# An antibody Fv against holo-[acyl-carrier-protein] synthase

Target, holo-[acyl-carrier-protein] synthase: MAIRGIGVDVVKVDRLVDSLERFGKRLENRLFTEAELDYCRRHMNPIPHLAARFAAKEAAFKAIGTGLSAGVGWKQAEVIQPGGQQPRLEFHGAALERFRALGGQHTHVSITHDGGLAIACVVIES

Starting Fv: VH: EVQLVQSGAEVKKPGASVKVSCKASGFTDSDLIIHWVRQRPGQGLEWIGWIDQEEGLEMFDPKFQGKARITVDASISTAYLELSRLRSDDTAVYYCSRGTRAYWGQGTLVTVSS VL: AVVMTQTPLSLPVTLGQPASISCKSSQSLQRGGIFNLLNWFQQRPGQSPKRLIYLGNVRSSGVPDRFSGSGSGTDFTLKISRVEAEDLGVYYCWQSGSKPHTFGQGTKLEIK

Computed backbone of the complex, before any changes:
């Protein structure tokens, strides 16, 4: 068992807003899966939860050492949180291919938000 | 404390150019978008454009395309708006804004008259 | 470009009474079914604009709770529950959901 990658990211709500404004209408449908949006909508204030998903995706892409190039998109790192349980992170598509190429078998994600900040850490383990 | 301090008032003749500065203090490197906005006498606000510091790319309202430039000198934390081929209807107060428009400079009056 | 229609353009008020300002956009400013990229700014006489509200309904730090934003999609409202003398000035909506960014014409809040 070895650590194959680590990523950490911190997001202010303003940074999420800047991303939405930078990329316009097309990017809104590319940032989050419908499941992620549905989860966040259930909260009285969905904004911190969306910032947390954004931070988790950034941390995930840092952990696999790619970026949003070579076919890697935002939805290819998905935060899954069934029944209010601990969150999980899954890779899809080109991001999954990169995850496997690193020798990854397991992902671990930790998320917190407080004071207008969201923090996520992603660890890839063999 | 976050502050934006702009350069002083300018008086220009038609056809000239002007370069307005906007110096930031107290900002972190994660503050990526700088906006420029103008307000002509007795009128509302007009968006001129922005610079995306991460990509180093400008975006303008079409009426300023080819007339305005936005640049950044990161070594002194200063953004610039340059306007060319000034006309009398370019007389306005010019504002810079950062931090998703939470922070504003004090404004720079540019007067264009013959 | 997205057209922002702000009403009224002039709003006479009595201090201590509520005020309401409408902003309508020619296109939806809602993104992801959640985010409304509509912002409210206050400009007191002789001063720079000040951000009051962003994301349609989020109050900026230091803005009194008598200010609130509501609405979604194309229809937005700024409310002041009890107008104070310091609230006098011009209010602008600013849409940031589409480029170029565009403003409403402004609403001047003034004493009756």
């Amino acid at each position: 068992m070895a650590i194959r990658g680590i990523g950490v990211d911190v997001v202010k709500v303003d940074r999420l807003v800047d991303s939405l404004e930078r990329f316009g209408k097309r990017l809104e449908n590319r940032l989050f899966t419908e499941a992620e949006l549905d989860y966040c909508r259930r909260h009285m204030n969905p904004i911190p939860h969306l910032a947390a998903r954004f931070a988790a995706k950034e941390a995930a892409f840092k952990a696999i050492g790619t970026g949003l190039s070579a076919g890697v998109g935002w939805k290819q790192a998905e935060v899954i949180q069934p029944g209010g349980q601990q969150p999980r992170l899954e890779f899809h598509g080109a991001a999954l291919e990169r995850f496997r190429a690193l020798g990854g078998q397991h992902t671990h994600v930790s998320i917190t938000h407080d004071g207008g900040l969201a923090i996520a850490c992603v660890v890839i383990e063999s | 404390e976050v502050q934006l301090v702009q350069s002083g008032a300018e008086v220009k003749k038609p056809g000239a150019s002007v370069k307005v500065s906007c110096k930031a203090s107290g900002f972190t490197d994660s503050d990526l978008i700088i906006h420029w906005v103008r307000q002509r006498p007795g009128q509302g606000l007009e968006w001129i454009g922005w610079i995306d510091q991460e990509e180093g790319l400008e975006m303008f309202d079409p009426k300023f395309q080819g007339k305005a430039r936005i640049t950044v000198d990161a070594s002194i934390s200063t953004a610039y708006l340059e306007l060319s081929r000034l006309r009398s209807d370019d007389t306005a107060v010019y504002y810079c804004s950062r931090g998703t428009r939470a922070y504003w400079g004090q404004g720079t009056l540019v007067t264009v008259s013959s | 470009a997205v057209v922002m229609t702000q009403t009224p353009l002039s709003l006479p008020v009595t201090l201590g009474q509520p005020a309401s300002i409408s902003c309508k956009s020619s296109q939806s400013l809602q993104r992801g079914g959640i985010f409304n990229l509509l912002n409210w700014f206050q400009q007191r006489p002789g001063q720079s604009p000040k951000r009051l509200i962003y994301l349609g309904n989020v109050r900026s730090s230091g803005v009194p709770d008598r200010f609130s934003g509501s609405g979604s999609g194309t229809d937005f409202t700024l409310k002041i529950s009890r107008v104070e003398a310091e609230d006098l000035g011009v209010y602008y909506c600013w849409q940031s959901g589409s480029k170029p960014h565009t403003f409403g014409q402004g609403t001047k809040l003034e004493i009756k």

The site is largely helical. It offers an acidic stripe (Asp14, Asp18, Glu21), a hydrophobic patch (Val17, Leu20, Pro46, Ile47, Leu50) and basic residues including Arg22, Lys25 and Arg41.

All structures and outcomes here are computed, and none is measured. Binder residues are marked heavy or light, and unmarked residues belong to the target. Numbering is sequential along each chain. Each mutant is compared with the reference, the best design so far, initially the starting Fv.

## The hydrophobic patch and CDR-H3

Does light G32L + G33L + I34M raise binding?

Prediction: It doesn't; it lowers it. In the reference, the light Gly32 backbone hydrogen-bonds to Arg41, light Gly33 grazes that residue, and light Ile34 rests against Arg41, Pro46 and Leu50. The mutant cannot be placed reliably, so the cause remains open.

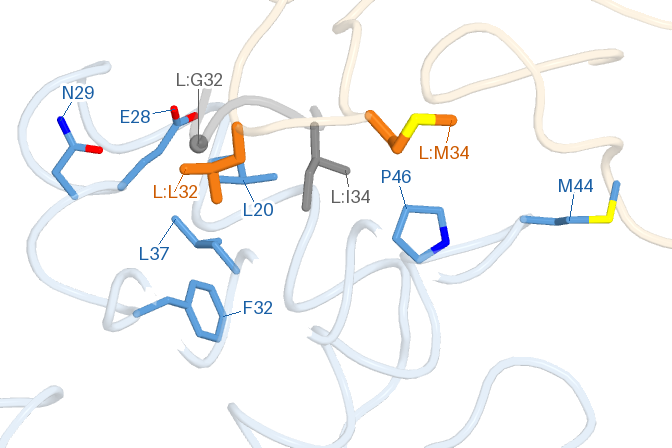
Light G32L + I34M near Leu20, Leu37 and Pro46, with old side chains gray, new ones orange and target residues blue. These views use one predicted model apiece and draw its polar contacts as dashes; some don't hold up in repeat predictions, and the text doesn't count them.

How does heavy T100E affect binding?

Prediction: Very unfavourably; binding suffers greatly. Heavy Thr100 lies against Asp14 and Val17 and hydrogen-bonds to Asp18. No dependable pose emerges, but glutamate would probably be repelled by both aspartates.

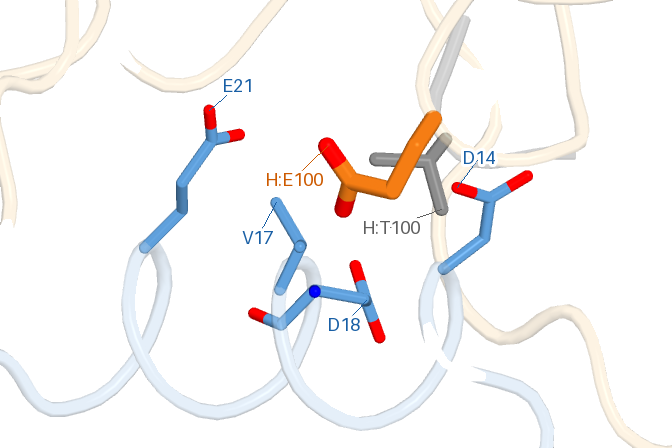
Heavy T100E with Asp14, Val17, Asp18 and Glu21.

Gain, loss or no change from heavy G99K + light G33T + light H101L?

Prediction: A large loss. The original residues only brush Asp14, Arg41 and Glu21, respectively. Those faint contacts do not explain the result, and the mutant's placement is uncertain.

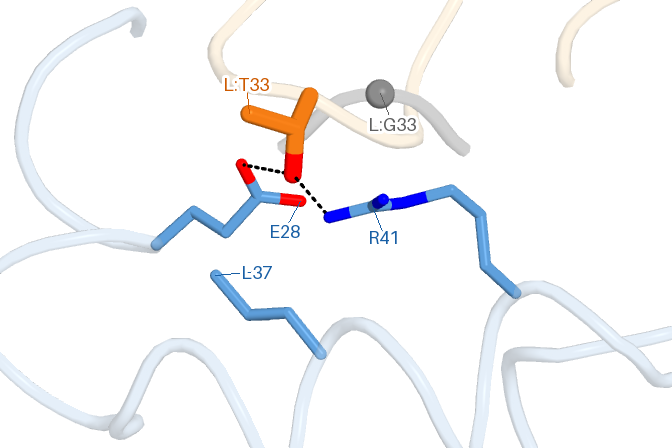
Light G33T with Glu28, Leu37 and Arg41.

Does light L55R raise binding?

Prediction: It doesn't; it lowers it sharply. Light Leu55, in CDR-L2, covers Val17 and Ile47. Arginine's contacts are unresolved, but burying a charge against these nonpolar residues is likely to be costly.

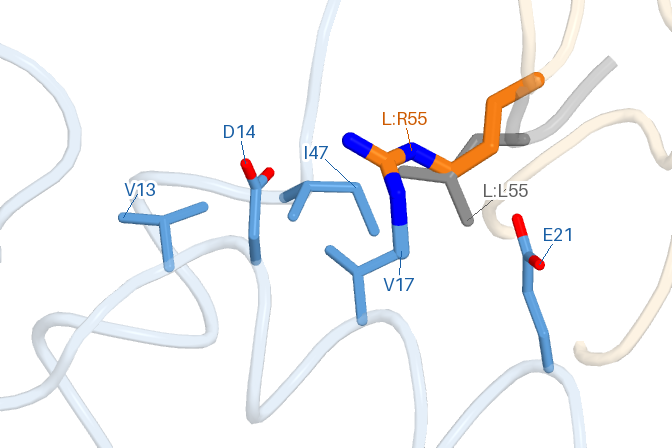
Light L55R with Asp14, Val17 and Ile47.

How does heavy G99R + light R31K + light G32N affect binding?

Prediction: Very unfavourably. In the reference, heavy Gly99 skims Asp14, light Arg31 lies against the similarly charged Lys25, and light Gly32 bonds to Arg41. Without a trustworthy mutant structure, the loss is unexplained.

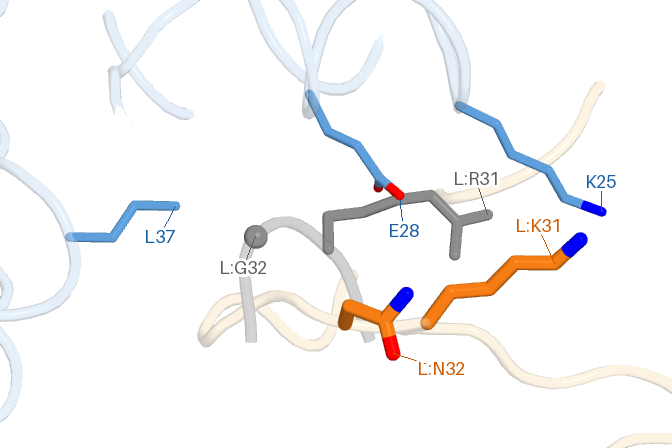
Light R31K + G32N laid onto the reference pose, with Lys25, Glu28 and Leu37.

Gain, loss or no change from heavy G99A + heavy T100Q + light G33E?

Prediction: A large loss. Two glycines with marginal contacts acquire side chains, and the threonine beside Asp14, Val17 and Asp18 gives way to a longer residue. Loop shape or fit may suffer, though no reliable pose shows how.

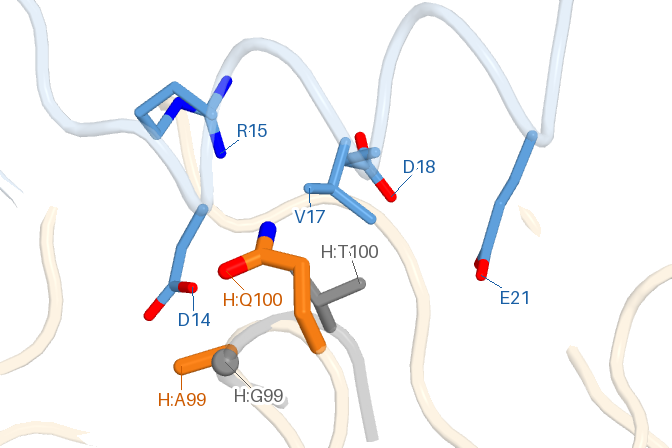
Heavy G99A + T100Q with Asp14, Val17 and Asp18.

Does light Q27P + I34L + Y54M raise binding?

Prediction: It doesn't; binding falls steeply. Light Gln27 hydrogen-bonds to Lys25, light Ile34 meets the hydrophobic patch, and light Tyr54, in the framework, grazes Val13 and Asp14. Proline lacks glutamine's polar side chain and could distort CDR-L1, but the new contacts are unknown.

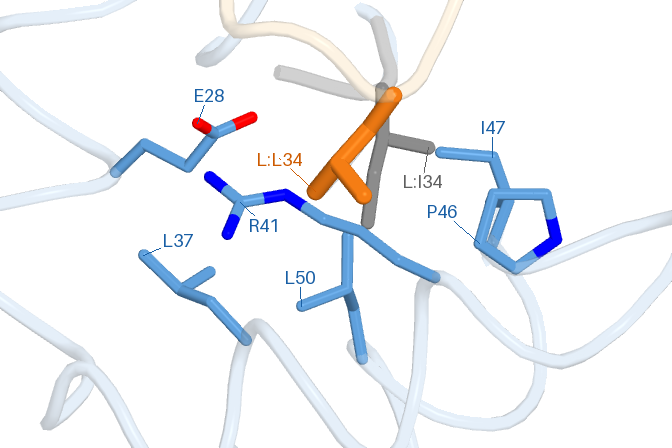
Light I34L with Arg41, Pro46 and Leu50.

## The charged helix and CDR-L1

How does light S96R affect binding?

Prediction: Binding suffers greatly. Light Ser96, in CDR-L3, sits against Glu21 and hydrogen-bonds to it. Arginine offers a complementary charge but yields no settled pose, perhaps because it is too large.

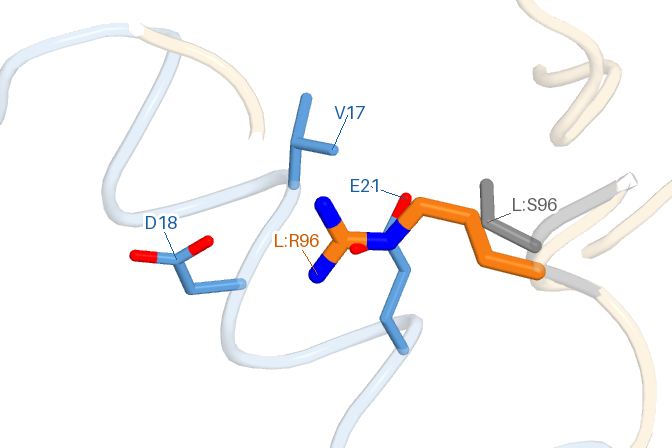
Light S96R laid onto the reference pose, with Val17, Asp18 and Glu21.

Gain, loss or no change from heavy E55D + heavy G99S + light G32M?

Prediction: A large gain, and this mutant becomes the reference. Light Met32 keeps the backbone bond to Arg41 and adds packing against Leu20, Glu28, Phe32 and Leu37, a mostly nonpolar surface suited to its flexible side chain. Heavy Asp55 forms a salt bridge with Arg22, which the glutamate hardly reaches. Heavy Ser99, like glycine, only skims Asp14.

Elsewhere, heavy Leu32 gains contact with Arg15 and heavy Ile33 a backbone hydrogen bond to Asp18. The heavy Glu54 bridge to Arg22, the heavy Thr100 bond to Asp18 and the light Phe35 contact with Leu16 disappear. The new packing and bridge plausibly outweigh these losses, but no mutation can be credited alone.

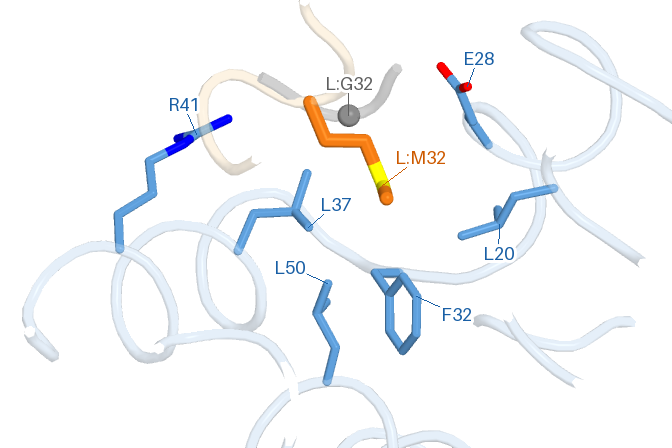
Light G32M with Leu20, Glu28, Phe32 and Leu37.

Does heavy L32H raise binding?

Prediction: It doesn't; binding is about flat, and the reference stays. Heavy Leu32, in CDR-H1, leans on Arg15, whereas histidine only brushes Arg15 and Asp18. The heavy Ile33 bond to Asp18 also goes, suggesting that neither contact is essential.

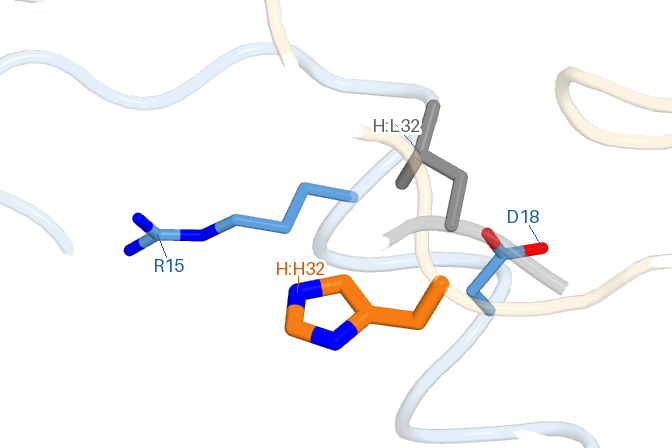
Heavy L32H with Arg15 and Asp18.

How does light R31D affect binding?

Prediction: Very unfavourably. In the current reference, light Arg31 packs against Glu28 and forms a salt bridge with it, despite nearby Lys25. Aspartate loses both interactions and scarcely reaches Lys25, so pairing with Glu28 appears to matter more than relieving repulsion.

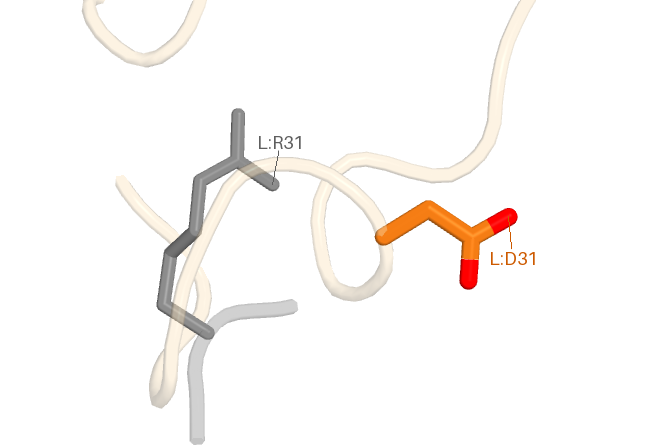
Light R31D, with the reference binder laid onto the mutant pose and no target residue drawn.

Gain, loss or no change from heavy D31Q + light I34L + light F35L?

Prediction: Essentially no change, so the reference stays. Heavy Gln31 gives up aspartate's salt bridge with Arg15. Light Leu34 preserves contact with Leu37, Arg41, Pro46 and Leu50, while light Leu35 only grazes Leu20, Ile47 and Leu50, which phenylalanine covers. A flat result can conceal opposing effects.

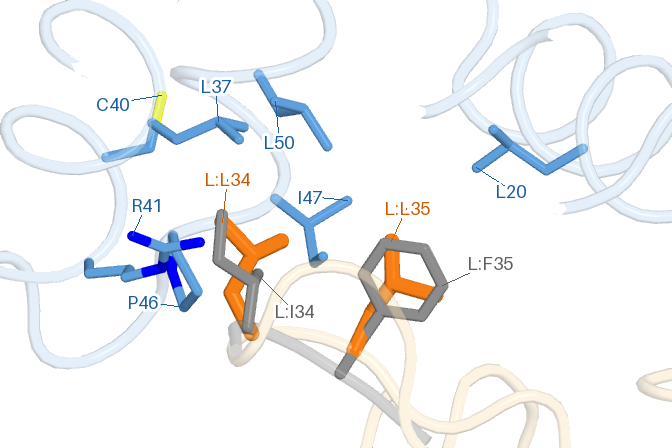
Light I34L + F35L with Leu20, Pro46, Ile47 and Leu50.

Does light S96R raise binding in the current reference?

Prediction: It doesn't; it lowers it sharply again. Arginine replaces serine's hydrogen bond to Glu21 with salt bridges to Asp18 and Glu21. These contacts do not explain the loss, though crowding or stripping water from the charges might.

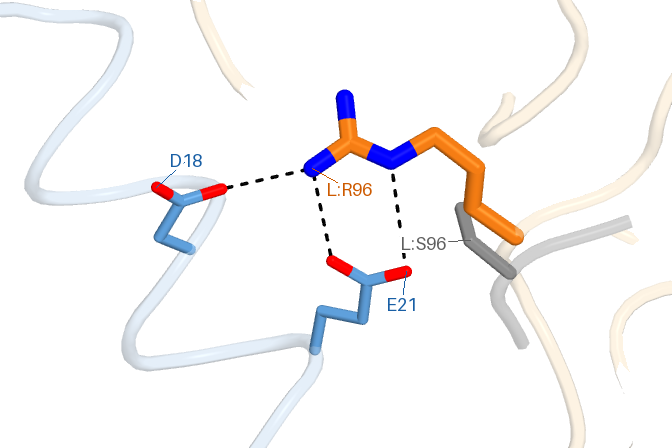
Light S96R with Asp18 and Glu21.

## The CDR-H1 and CDR-L1 flanks

How does heavy L32F + heavy I33L + light R31T affect binding?

Prediction: Unfavourably; binding suffers. Heavy Phe32 extends its contacts from Arg15 to Asp18, Ser19 and Arg22, and heavy Ser30 meets Lys12. Heavy Leu33 keeps Asp18 but loses Arg22, and light Thr31 replaces the Glu28 salt bridge with a hydrogen bond. Those concessions may outweigh the added packing.

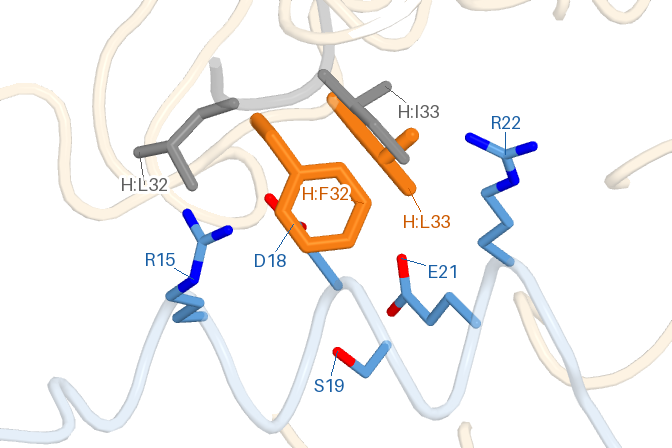
Heavy L32F + I33L with Arg15, Asp18, Ser19 and Arg22.

Gain, loss or no change from heavy I33Y + heavy T100Y + light I34Y?

Prediction: A large loss. Heavy Tyr33 loses the backbone bond to Asp18. Heavy Tyr100 lies against Asp14 and Asp18, without threonine's current Asp14 hydrogen bond or Val17 contact. Light Tyr34 keeps Pro46 but trades Leu37, Arg41 and Leu50 for Ile47. The rings seem too bulky, even though light Arg51 gains a bridge to Asp14.

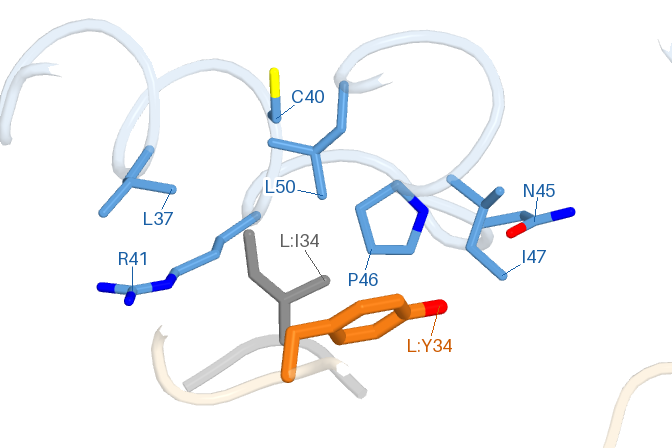
Light I34Y with Leu37, Arg41, Pro46 and Ile47.

Does heavy D31I + heavy S99E + light R31A raise binding?

Prediction: It doesn't; binding drops greatly. Heavy Ile31 and light Ala31 make no lasting contacts, forfeiting the bridges to Arg15 and Glu28. Heavy Glu99, like serine, grazes Asp14, but brings a like charge. Poorer charge pairing is a likely cause, and the heavy Ile33 bond to Asp18 is also lost.

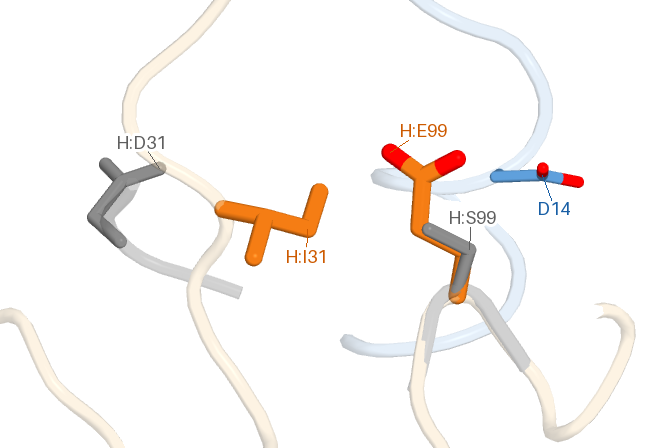
Heavy D31I + S99E with Asp14, the reference binder laid onto the mutant pose.

How does light F35L alone affect binding?

Prediction: Favourably; binding improves, and this mutant becomes the reference. Phenylalanine contacts Leu20, Ile47 and Leu50, whereas leucine keeps only Ile47, and heavy Asp31 gains a backbone hydrogen bond to Arg15. The smaller side chain may let the Fv settle better. The earlier flat result suggests that heavy D31Q, light I34L or both offset this benefit.

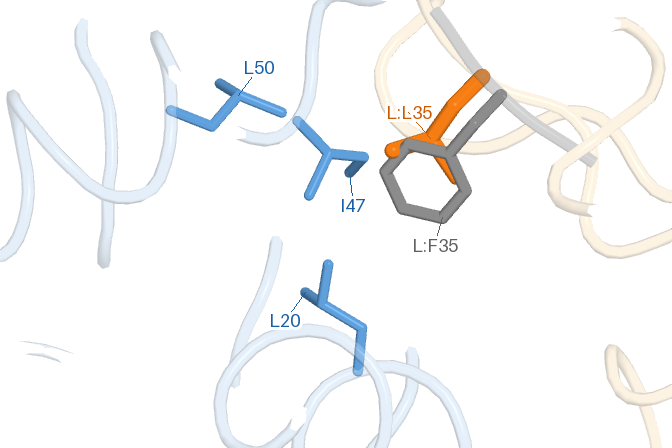
Light F35L with Leu20, Ile47 and Leu50.

## The whole interface

The best design carries heavy E55D + heavy G99S + light G32M + light F35L. It has a confidently modelled interface and is predicted to bind far better than the starting Fv.

Final Fv: VH: EVQLVQSGAEVKKPGASVKVSCKASGFTDSDLIIHWVRQRPGQGLEWIGWIDQEDGLEMFDPKFQGKARITVDASISTAYLELSRLRSDDTAVYYCSRSTRAYWGQGTLVTVSS VL: AVVMTQTPLSLPVTLGQPASISCKSSQSLQRMGILNLLNWFQQRPGQSPKRLIYLGNVRSSGVPDRFSGSGSGTDFTLKISRVEAEDLGVYYCWQSGSKPHTFGQGTKLEIK

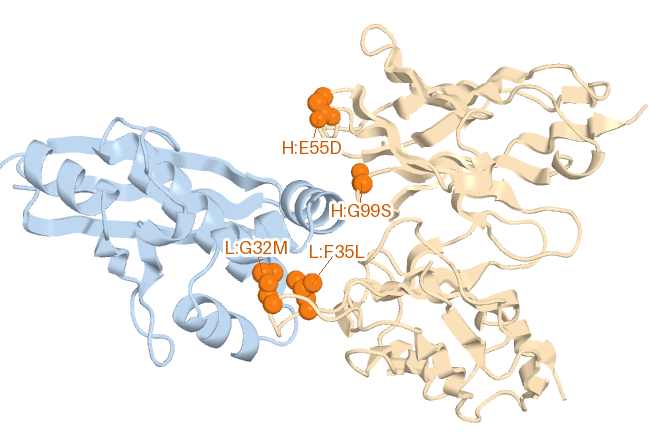
The final complex, with the target pale blue, the binder pale orange and the mutated side chains as orange spheres.

On the hydrophobic patch, the predictions favour nonpolar, non-aromatic side chains: light Met32 against Leu20, Phe32 and Leu37, light Ile34 against Pro46 and Leu50, light Leu35 against Ile47, and light Leu55 over Val17 and Ile47.

Around it, they favour complementary charges. Heavy Asp31, Asp52, Glu54 and Asp55 face the target's Lys12, Arg15 and Arg22, while light Arg31 pairs with Glu28 and heavy Arg101 with Glu21. Close against the acidic stripe, they prefer small hydrogen-bonding residues, namely heavy Thr100 and light Ser96.

They disfavour an acid at heavy 100 or light 31, arginine at light 55 or light 96, and tyrosines introduced together at heavy 33, heavy 100 and light 34. Extra contacts alone do not ensure better predicted binding.